Tuning a nanobody, one mutation at a time

The target is a pyridoxamine 5'-phosphate oxidase N-terminal domain-containing protein.

Target sequence: MKTGEHIIEFIKKQKVAFIASVDEDGFPNIKAMFAPRRIEGNCFYFSTNTSAMRSRQFMKNPKASIYFFSKGRFKYEGIMLTGTMEVLQDDKTKREIWRTGDTMYYKQGVTDPDYCVLKFTAIKGRYYCDLKTESFDIEDLKW

Starting nanobody, numbered sequentially rather than by an antibody scheme: EVQLVESGGGVVQPGGSLRLSCVASRIISKISFMAWYRQTPGNQRDWLATIYGGGTKYYADSVKGRFTVSRDNAKNTVYLQMNSLRPEDTALYYCRDVIYDYWGQGTLVTVSS

Predicted starting complex, target first:
Amino acid sequence: MKTGEHIIEFIKKQKVAFIASVDEDGFPNIKAMFAPRRIEGNCFYFSTNTSAMRSRQFMKNPKASIYFFSKGRFKYEGIMLTGTMEVLQDDKTKREIWRTGDTMYYKQGVTDPDYCVLKFTAIKGRYYCDLKTESFDIEDLKW
Amino acid sequence: EVQLVESGGGVVQPGGSLRLSCVASRIISKISFMAWYRQTPGNQRDWLATIYGGGTKYYADSVKGRFTVSRDNAKNTVYLQMNSLRPEDTALYYCRDVIYDYWGQGTLVTVSS
């Protein structure tokens, strides 16, 4: 059984996350995003626009997956985490996730209404390495 | 498995108010993502509002400012306060536990003069 520390170490090496959401018709949608800005246990925090299609989808349906992979010359490694996505706009969360460079994108700074935080809470996952796979529940991981 | 039971529907005049309730019959978890929908005959169910376990709320543009979702976790109940009702709000109203995809049977709201 993989430990939570091993999973987090792999994830922290990745610069891009793929996020899946559910649209109004029940179809999966997938978008690439920058890696999580903060990881606490099984919670992963991203910044994005409140007006973005993915944010609006998560406001209606929190079901989500996030995916990370590493592609080397001779090795493929990936992990999918399944869980829920919350769209958060509270001042405390926004300030905790905010980075100084974000002022380029948000004219009102950290209080900009179009700045929000996506909080992903992982429930289970699937690890893939060179054609081998392993499924796990987050509760079963040792941290 | 959760059963959801909506109540509080009825007939009101335009401009009136109603408060809908949705009671979960079994305690599964305090972290439910609960939503309200409505449906007119021949149409898809329309999303109206959501409330997270922590109390964060989101609304469809068509009801923002007129409807308020709230929850009482001790009672396993979610509410939809509907104000300034219009004839186009006439519909069958459902609550949903979105995580487990459970729906109630619906409660009818009729807004007519």
């Amino acid at each position: 059984m993989k430990t939570g520390e091993h999973i987090i170490e792999f994830i922290k090496k990745q610069k891009v996350a793929f996020i899946a959401s559910v649209d109004e018709d029940g179809f999966p949608n997938i978008k690439a995003m920058f890696a999580p800005r903060r990881i606490e246990g099984n919670c992963f925090y991203f910044s994005t626009n409140t007006s973005a299609m993915r944010s609006r989808q998560f406001m209606k349906n929190p079901k989500a997956s996030i995916y990370f992979f590493s592609k080397g010359r001779f090795k493929y490694e990936g992990i999918m985490l399944t869980g829920t996505m919350e769209v958060l706009q509270d001042d405390k969360t926004k300030r905790e996730i905010w980075r100084t460079g974000d002022t380029m994108y948000y004219k009102q700074g950290v209080t900009d209404p179009d700045y929000c935080v996506l909080k992903f809470t992982a429930i289970k996952g699937r690890y893939y390495c060179d054609l081998k796979t392993e499924s796990f529940d987050i509760e079963d991981l040792k941290w | 498995e959760v059963q959801l039971v909506e109540s509080g529907g009825g007939v009101v005049q335009p401009g009136g108010s109603l408060r809908l309730s949705c009671v979960a019959s079994r305690i599964i978890s305090k972290i439910s993502f609960m939503a309200w929908y409505r449906q007119t005959p021949g149409n898809q169910r329309d999303w109206l509002a959501t409330i997270y376990g922590g109390g964060t709320k989101y609304y469809a543009d068509s009801v923002k400012g007129r409807f308020t979702v709230s929850r009482d976790n001790a009672k396993n109940t979610v509410y939809l306060q509907m104000n300034s009702l219009r004839p186009e709000d006439t519909a069958l109203y459902y609550c949903r536990d979105v995580i487990y995809d459970y729906w109630g049977q619906g409660t009818l709201v009729t807004v007519s003069s």

All structures and outcomes here are computed predictions, not measurements.

Problem: Binder Ser32, in CDR1, has no lasting contact with the target. Is Ser32Asn predicted to weaken the interaction?

Solution: No, it is essentially unaffected. Asn32 makes no lasting contact either, so this polar swap probably has little to act on. The starting design remains the incumbent, our best so far.

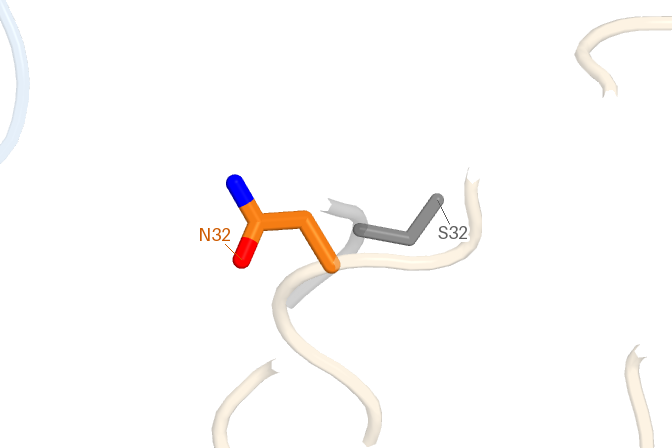
Ser32Asn, with the old side chain gray and the new one orange; target residues would be blue, but none is close enough to draw. These views use one predicted model apiece and draw its polar contacts as dashes; the text counts only contacts that most of the models share.

Problem: Binder Thr50, in CDR2, hydrogen-bonds to the backbone of target Met59. How does Thr50Met compare with the incumbent?

Solution: It probably underperforms, so Thr50 stays. The variant has no reliably predicted placement on the target. Methionine is longer and lacks a hydroxyl, so it may both crowd the site and forfeit the bond.

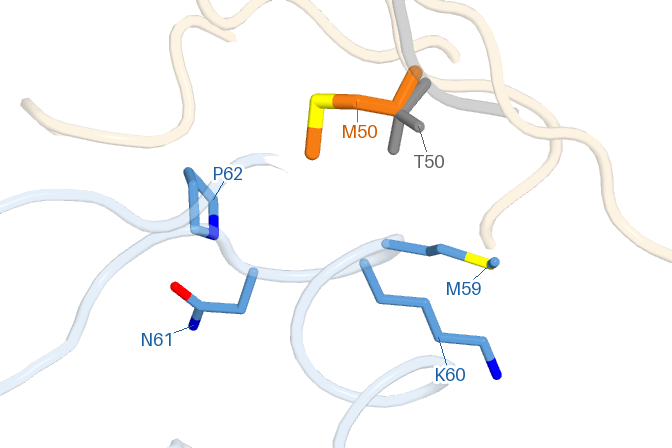
Thr50Met beside target Met59, Lys60, Asn61 and Pro62.

Problem: Binder Phe33, in CDR1, rests against target Lys60 and Pro62. Would Phe33Pro likely compromise the binder's hold?

Solution: Yes, the predicted hold weakens, and the mutation is dropped. How this variant sits is uncertain. Proline removes the broad aromatic face, which probably suits the target's proline ring and the hydrocarbon stem of its lysine.

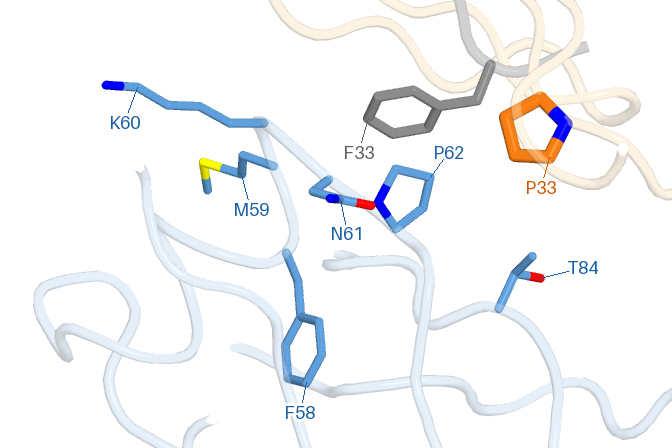
Phe33Pro with target residues including Lys60, Pro62 and Thr84.

Problem: Binder Tyr58, in CDR2, lies against target Met59 and Val87 and hydrogen-bonds to the Val87 backbone and to Gln89. What is the predicted binding outcome of Tyr58Met?

Solution: A large reduction, with no trustworthy binding geometry, so Tyr58 stays. Methionine is hydrophobic, but it probably cannot replace a rigid ring tipped with a hydroxyl.

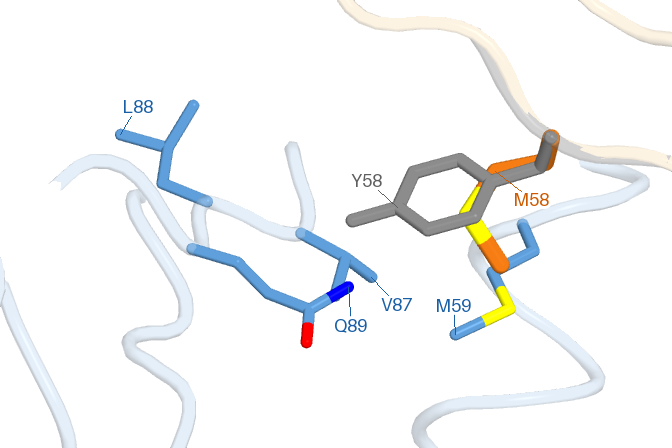
Tyr58Met laid onto the earlier design's pose, near target Met59, Val87, Leu88 and Gln89.

Problem: Binder Ile99, in CDR3, leans on target Pro62. Would ordering Ile99Asp be expected to give me a better binder?

Solution: No, a worse one, and it is set aside. The prediction settles on no clear arrangement. A charged carboxylate prefers water and is likely a poor partner for the nonpolar proline ring.

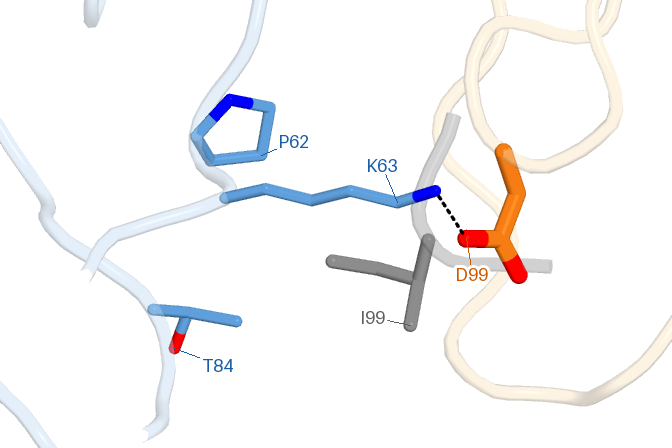
Ile99Asp near target Pro62, Lys63 and Thr84.

Problem: Back at binder Phe33, which meets target Lys60 and Pro62, is Phe33Trp predicted to weaken the interaction?

Solution: No, it is about the same, and the incumbent stands. Trp33 keeps Pro62 and trades Lys60 for target Glu86. Elsewhere, binder Tyr52 loses its hydrogen bond to the target's Val87 backbone, Tyr58 loses its bond to Gln89, and Ile99 leaves Pro62. A larger aromatic seems tolerated, though what it adds may be offset by these losses.

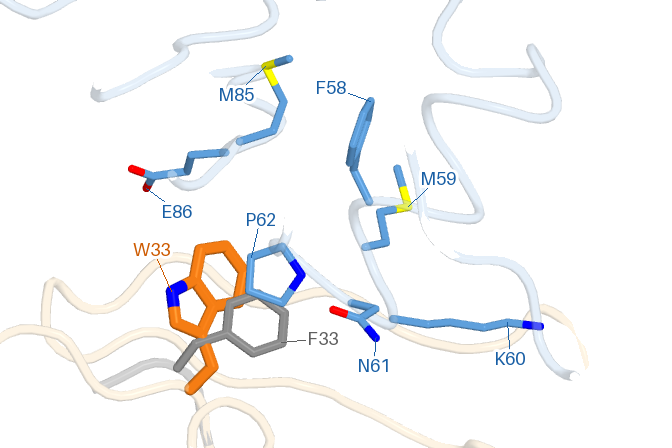
Phe33Trp with target residues including Lys60, Pro62 and Glu86.

Problem: Binder Tyr58 covers target Met59 and Val87 while bonding to the Val87 backbone and Gln89. How does Tyr58Arg compare with the incumbent?

Solution: It probably underperforms by a wide margin and is discarded. No dependable complex emerges. Arginine can donate hydrogen bonds, but its charge and flexibility likely suit this hydrophobic patch poorly.

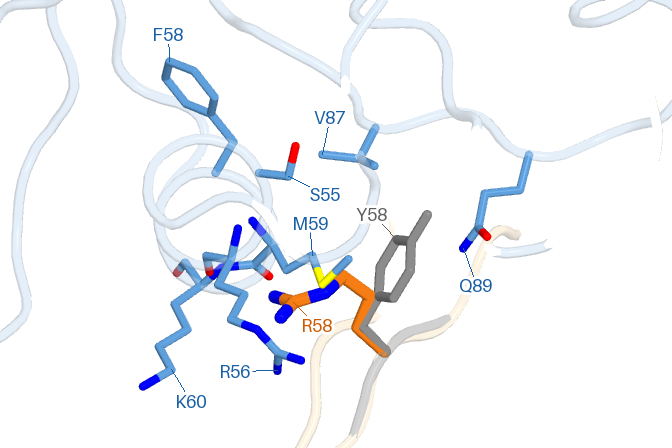
Tyr58Arg laid onto the earlier design's pose, with target residues including Met59, Val87 and Gln89.

Problem: Binder Tyr52, in CDR2, sits against target Glu86 and hydrogen-bonds to the Val87 backbone. Would Tyr52Ile likely compromise the hold?

Solution: Unlikely; the hold probably stays the same, and so does the incumbent. Ile52 still touches Glu86, although the backbone bond is gone, as is the bond from binder Tyr58 to target Gln89. Neither these bonds nor a ring at position 52 appears essential.

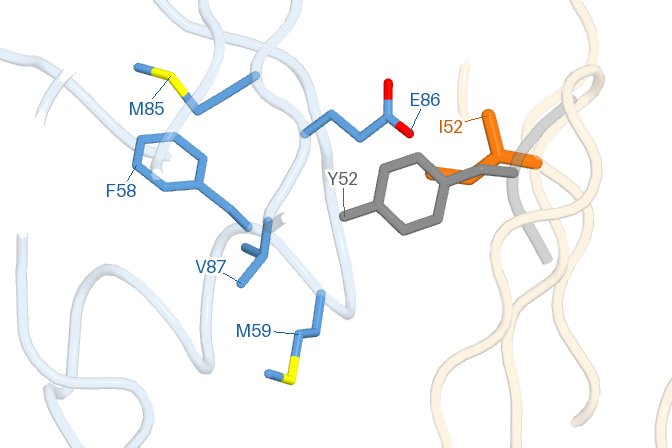
Tyr52Ile with target residues including Met85, Glu86 and Val87.

Problem: What is the predicted binding outcome of Tyr58Pro, which replaces the binder tyrosine touching target Met59, Val87 and Gln89?

Solution: A reduction, so it is not kept. The binder's position is left in doubt. Proline has neither tyrosine's reach nor its hydroxyl, which plausibly accounts for the loss.

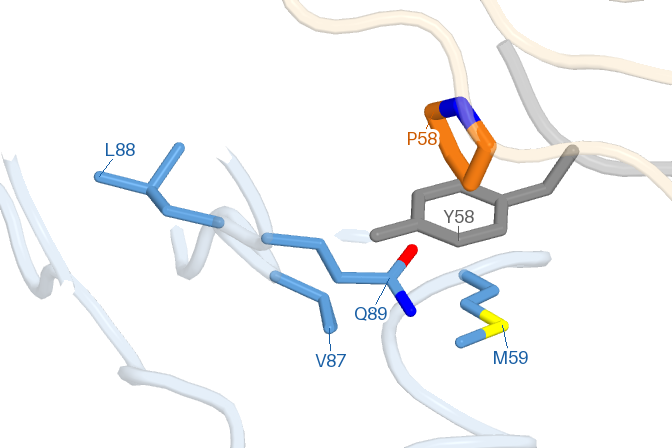
Tyr58Pro near target Met59, Val87, Leu88 and Gln89.

Problem: Tyr58Lys changes the same binder residue, the partner of target Met59, Val87 and Gln89. Would ordering it be expected to give me a better binder?

Solution: No, a much worse one, again without a convincing fit, so Tyr58 remains. Lysine, like arginine, brings a flexible, charged chain. Since uncharged replacements also fare badly, the likelier common cause is losing tyrosine's ring and hydroxyl.

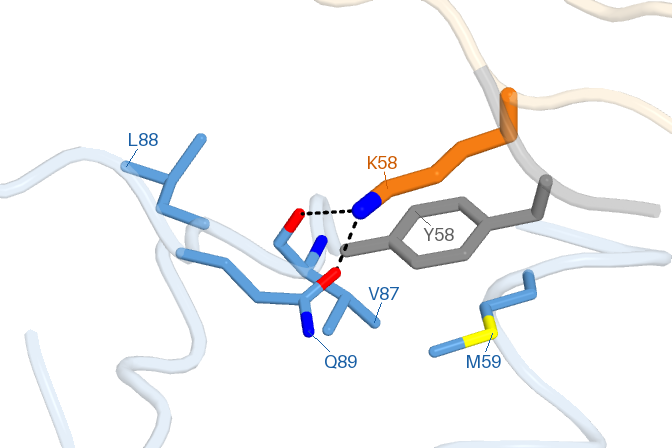
Tyr58Lys near target Met59, Val87, Leu88 and Gln89.

Problem: Is Phe33Leu, which replaces the binder ring lying against target Lys60 and Pro62, predicted to weaken the interaction?

Solution: Yes, greatly, and Phe33 stays. The variant cannot be placed with confidence. With tryptophan tolerated but leucine and proline both worse, this position seems to need a flat aromatic surface, beyond simple hydrophobicity.

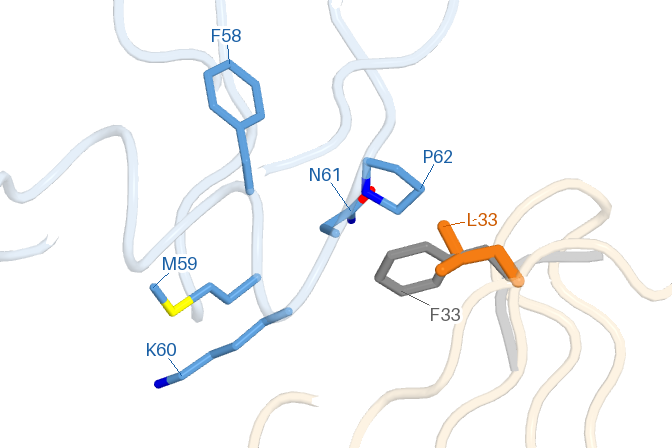
Phe33Leu laid onto the earlier design's pose, with target residues including Lys60, Asn61 and Pro62.

Problem: Binder Tyr52 contacts target Glu86 and bonds to the Val87 backbone. How does Tyr52Thr compare with the incumbent?

Solution: It probably outperforms it, and becomes the new incumbent. Thr52 stays against Glu86 and now hydrogen-bonds to it, while the Val87 bond and binder Tyr58's bond to target Gln89 disappear. Isoleucine is also branched but only broke even, which suggests that the gain comes from a hydroxyl held at the right distance for the glutamate.

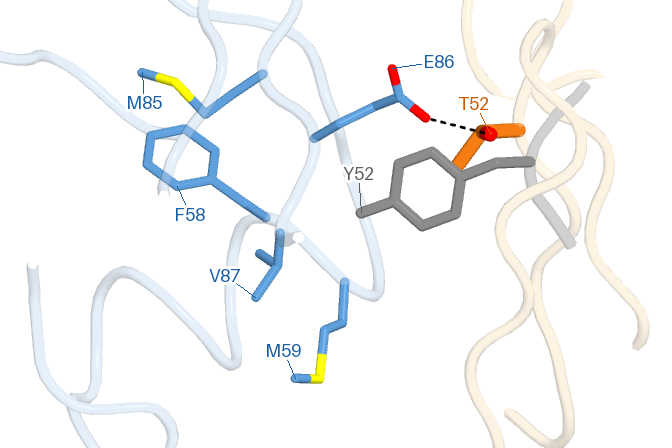
Tyr52Thr with target residues including Met85, Glu86 and Val87.

Problem: Binder Gly53, in CDR2, has no regular contact with the target. Would adding Gly53Pro to the Thr52 design likely compromise the hold?

Solution: Unlikely; the hold would probably tighten, and Pro53 joins the incumbent. It only grazes target Glu86. Binder Phe33 now rests against that glutamate, while binder Thr52 loses its packing there and Thr56 loses a hydrogen bond to it. These contacts do not clearly explain the gain; proline may stiffen the loop in a useful shape.

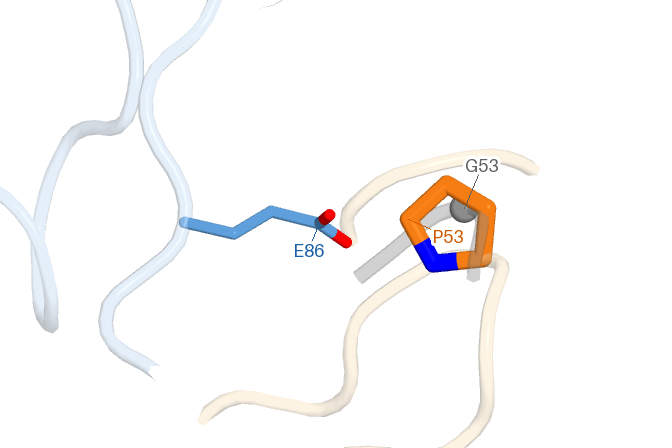
Gly53Pro beside target Glu86.

Problem: Binder Thr50 still hydrogen-bonds to the backbone of target Met59. What is the predicted binding outcome of Thr50Ile?

Solution: A reduction, so Thr50 is retained. Ile50 merely brushes target Met59, Lys60 and Pro62, and the bond is lost, although binder Thr52 regains its packing against Glu86. Isoleucine keeps threonine's branching but, like methionine, is larger and has no hydroxyl. Both results suggest a site for a small hydrogen-bonding residue.

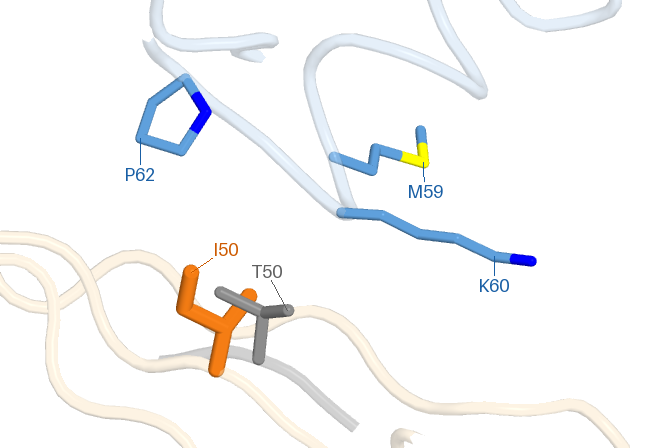
Thr50Ile near target Met59, Lys60 and Pro62.

Problem: Binder Val98, in CDR3, nestles against target Asn61 and Pro62. Would ordering Val98Leu be expected to give me a better binder?

Solution: Yes, a better one, and it becomes the incumbent. Leu98 keeps Pro62 but not Asn61, and binder Asp101 gains a salt bridge with target Lys63. The longer side chain may shift CDR3 enough to bring those opposite charges together.

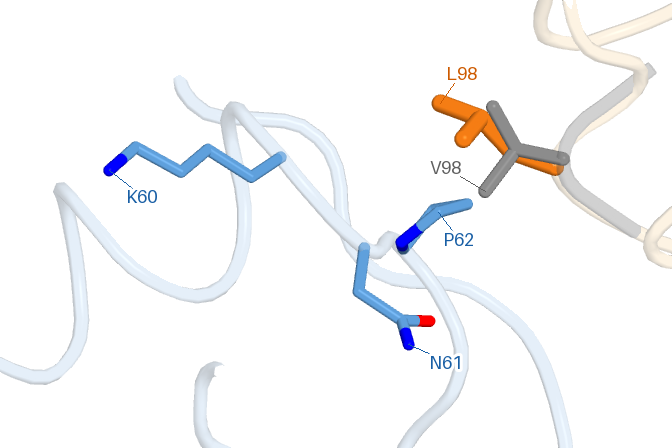
Val98Leu near target Lys60, Asn61 and Pro62.

The best design overall carries Tyr52Thr, Gly53Pro and Val98Leu. It is predicted to bind far better than the start, with a confidently modelled interface.

Final sequence: EVQLVESGGGVVQPGGSLRLSCVASRIISKISFMAWYRQTPGNQRDWLATITPGGTKYYADSVKGRFTVSRDNAKNTVYLQMNSLRPEDTALYYCRDLIYDYWGQGTLVTVSS

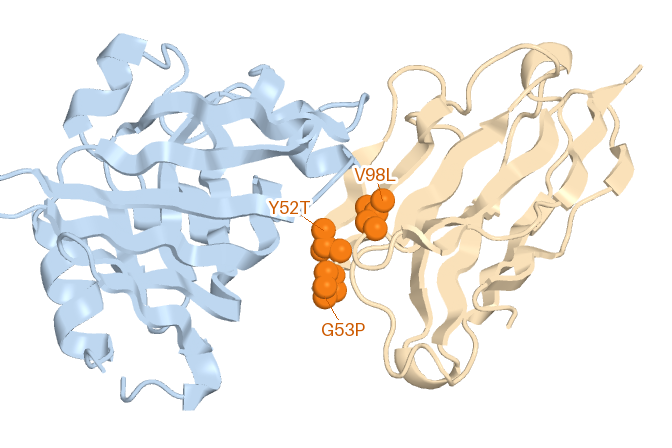
The final complex, with the target pale blue, the binder pale orange and the side chains that differ from the start as orange spheres.

So what does this target want? The predictions favor a binder that covers the target's Met59 to Lys63 stretch and the strand from Thr84 to Val87. Binder position 58 calls for tyrosine, lying against Met59 and Val87 and bonding to the Val87 backbone; its bond to Gln89 is dispensable. Position 33 calls for an aromatic ring, which in the final design spans Pro62, Thr84 and Glu86. Position 50 favors a small hydroxyl-bearing residue for the Met59 backbone. Framework Trp47, never varied, rests against target Lys60.

In CDR2, the predictions also favor Thr52 and Pro53, though neither is among the final model's steady contacts, so their benefit may be partly indirect. In CDR3, they favor Leu98 against target Pro62, with the backbone of Ile99 hydrogen-bonding to target Lys63 and Asp101 pairing with that lysine's charge.

They argue against replacing Tyr58 with flexible chains or proline, removing the aromatic ring at 33, putting larger nonpolar residues at 50, and placing aspartate at 99.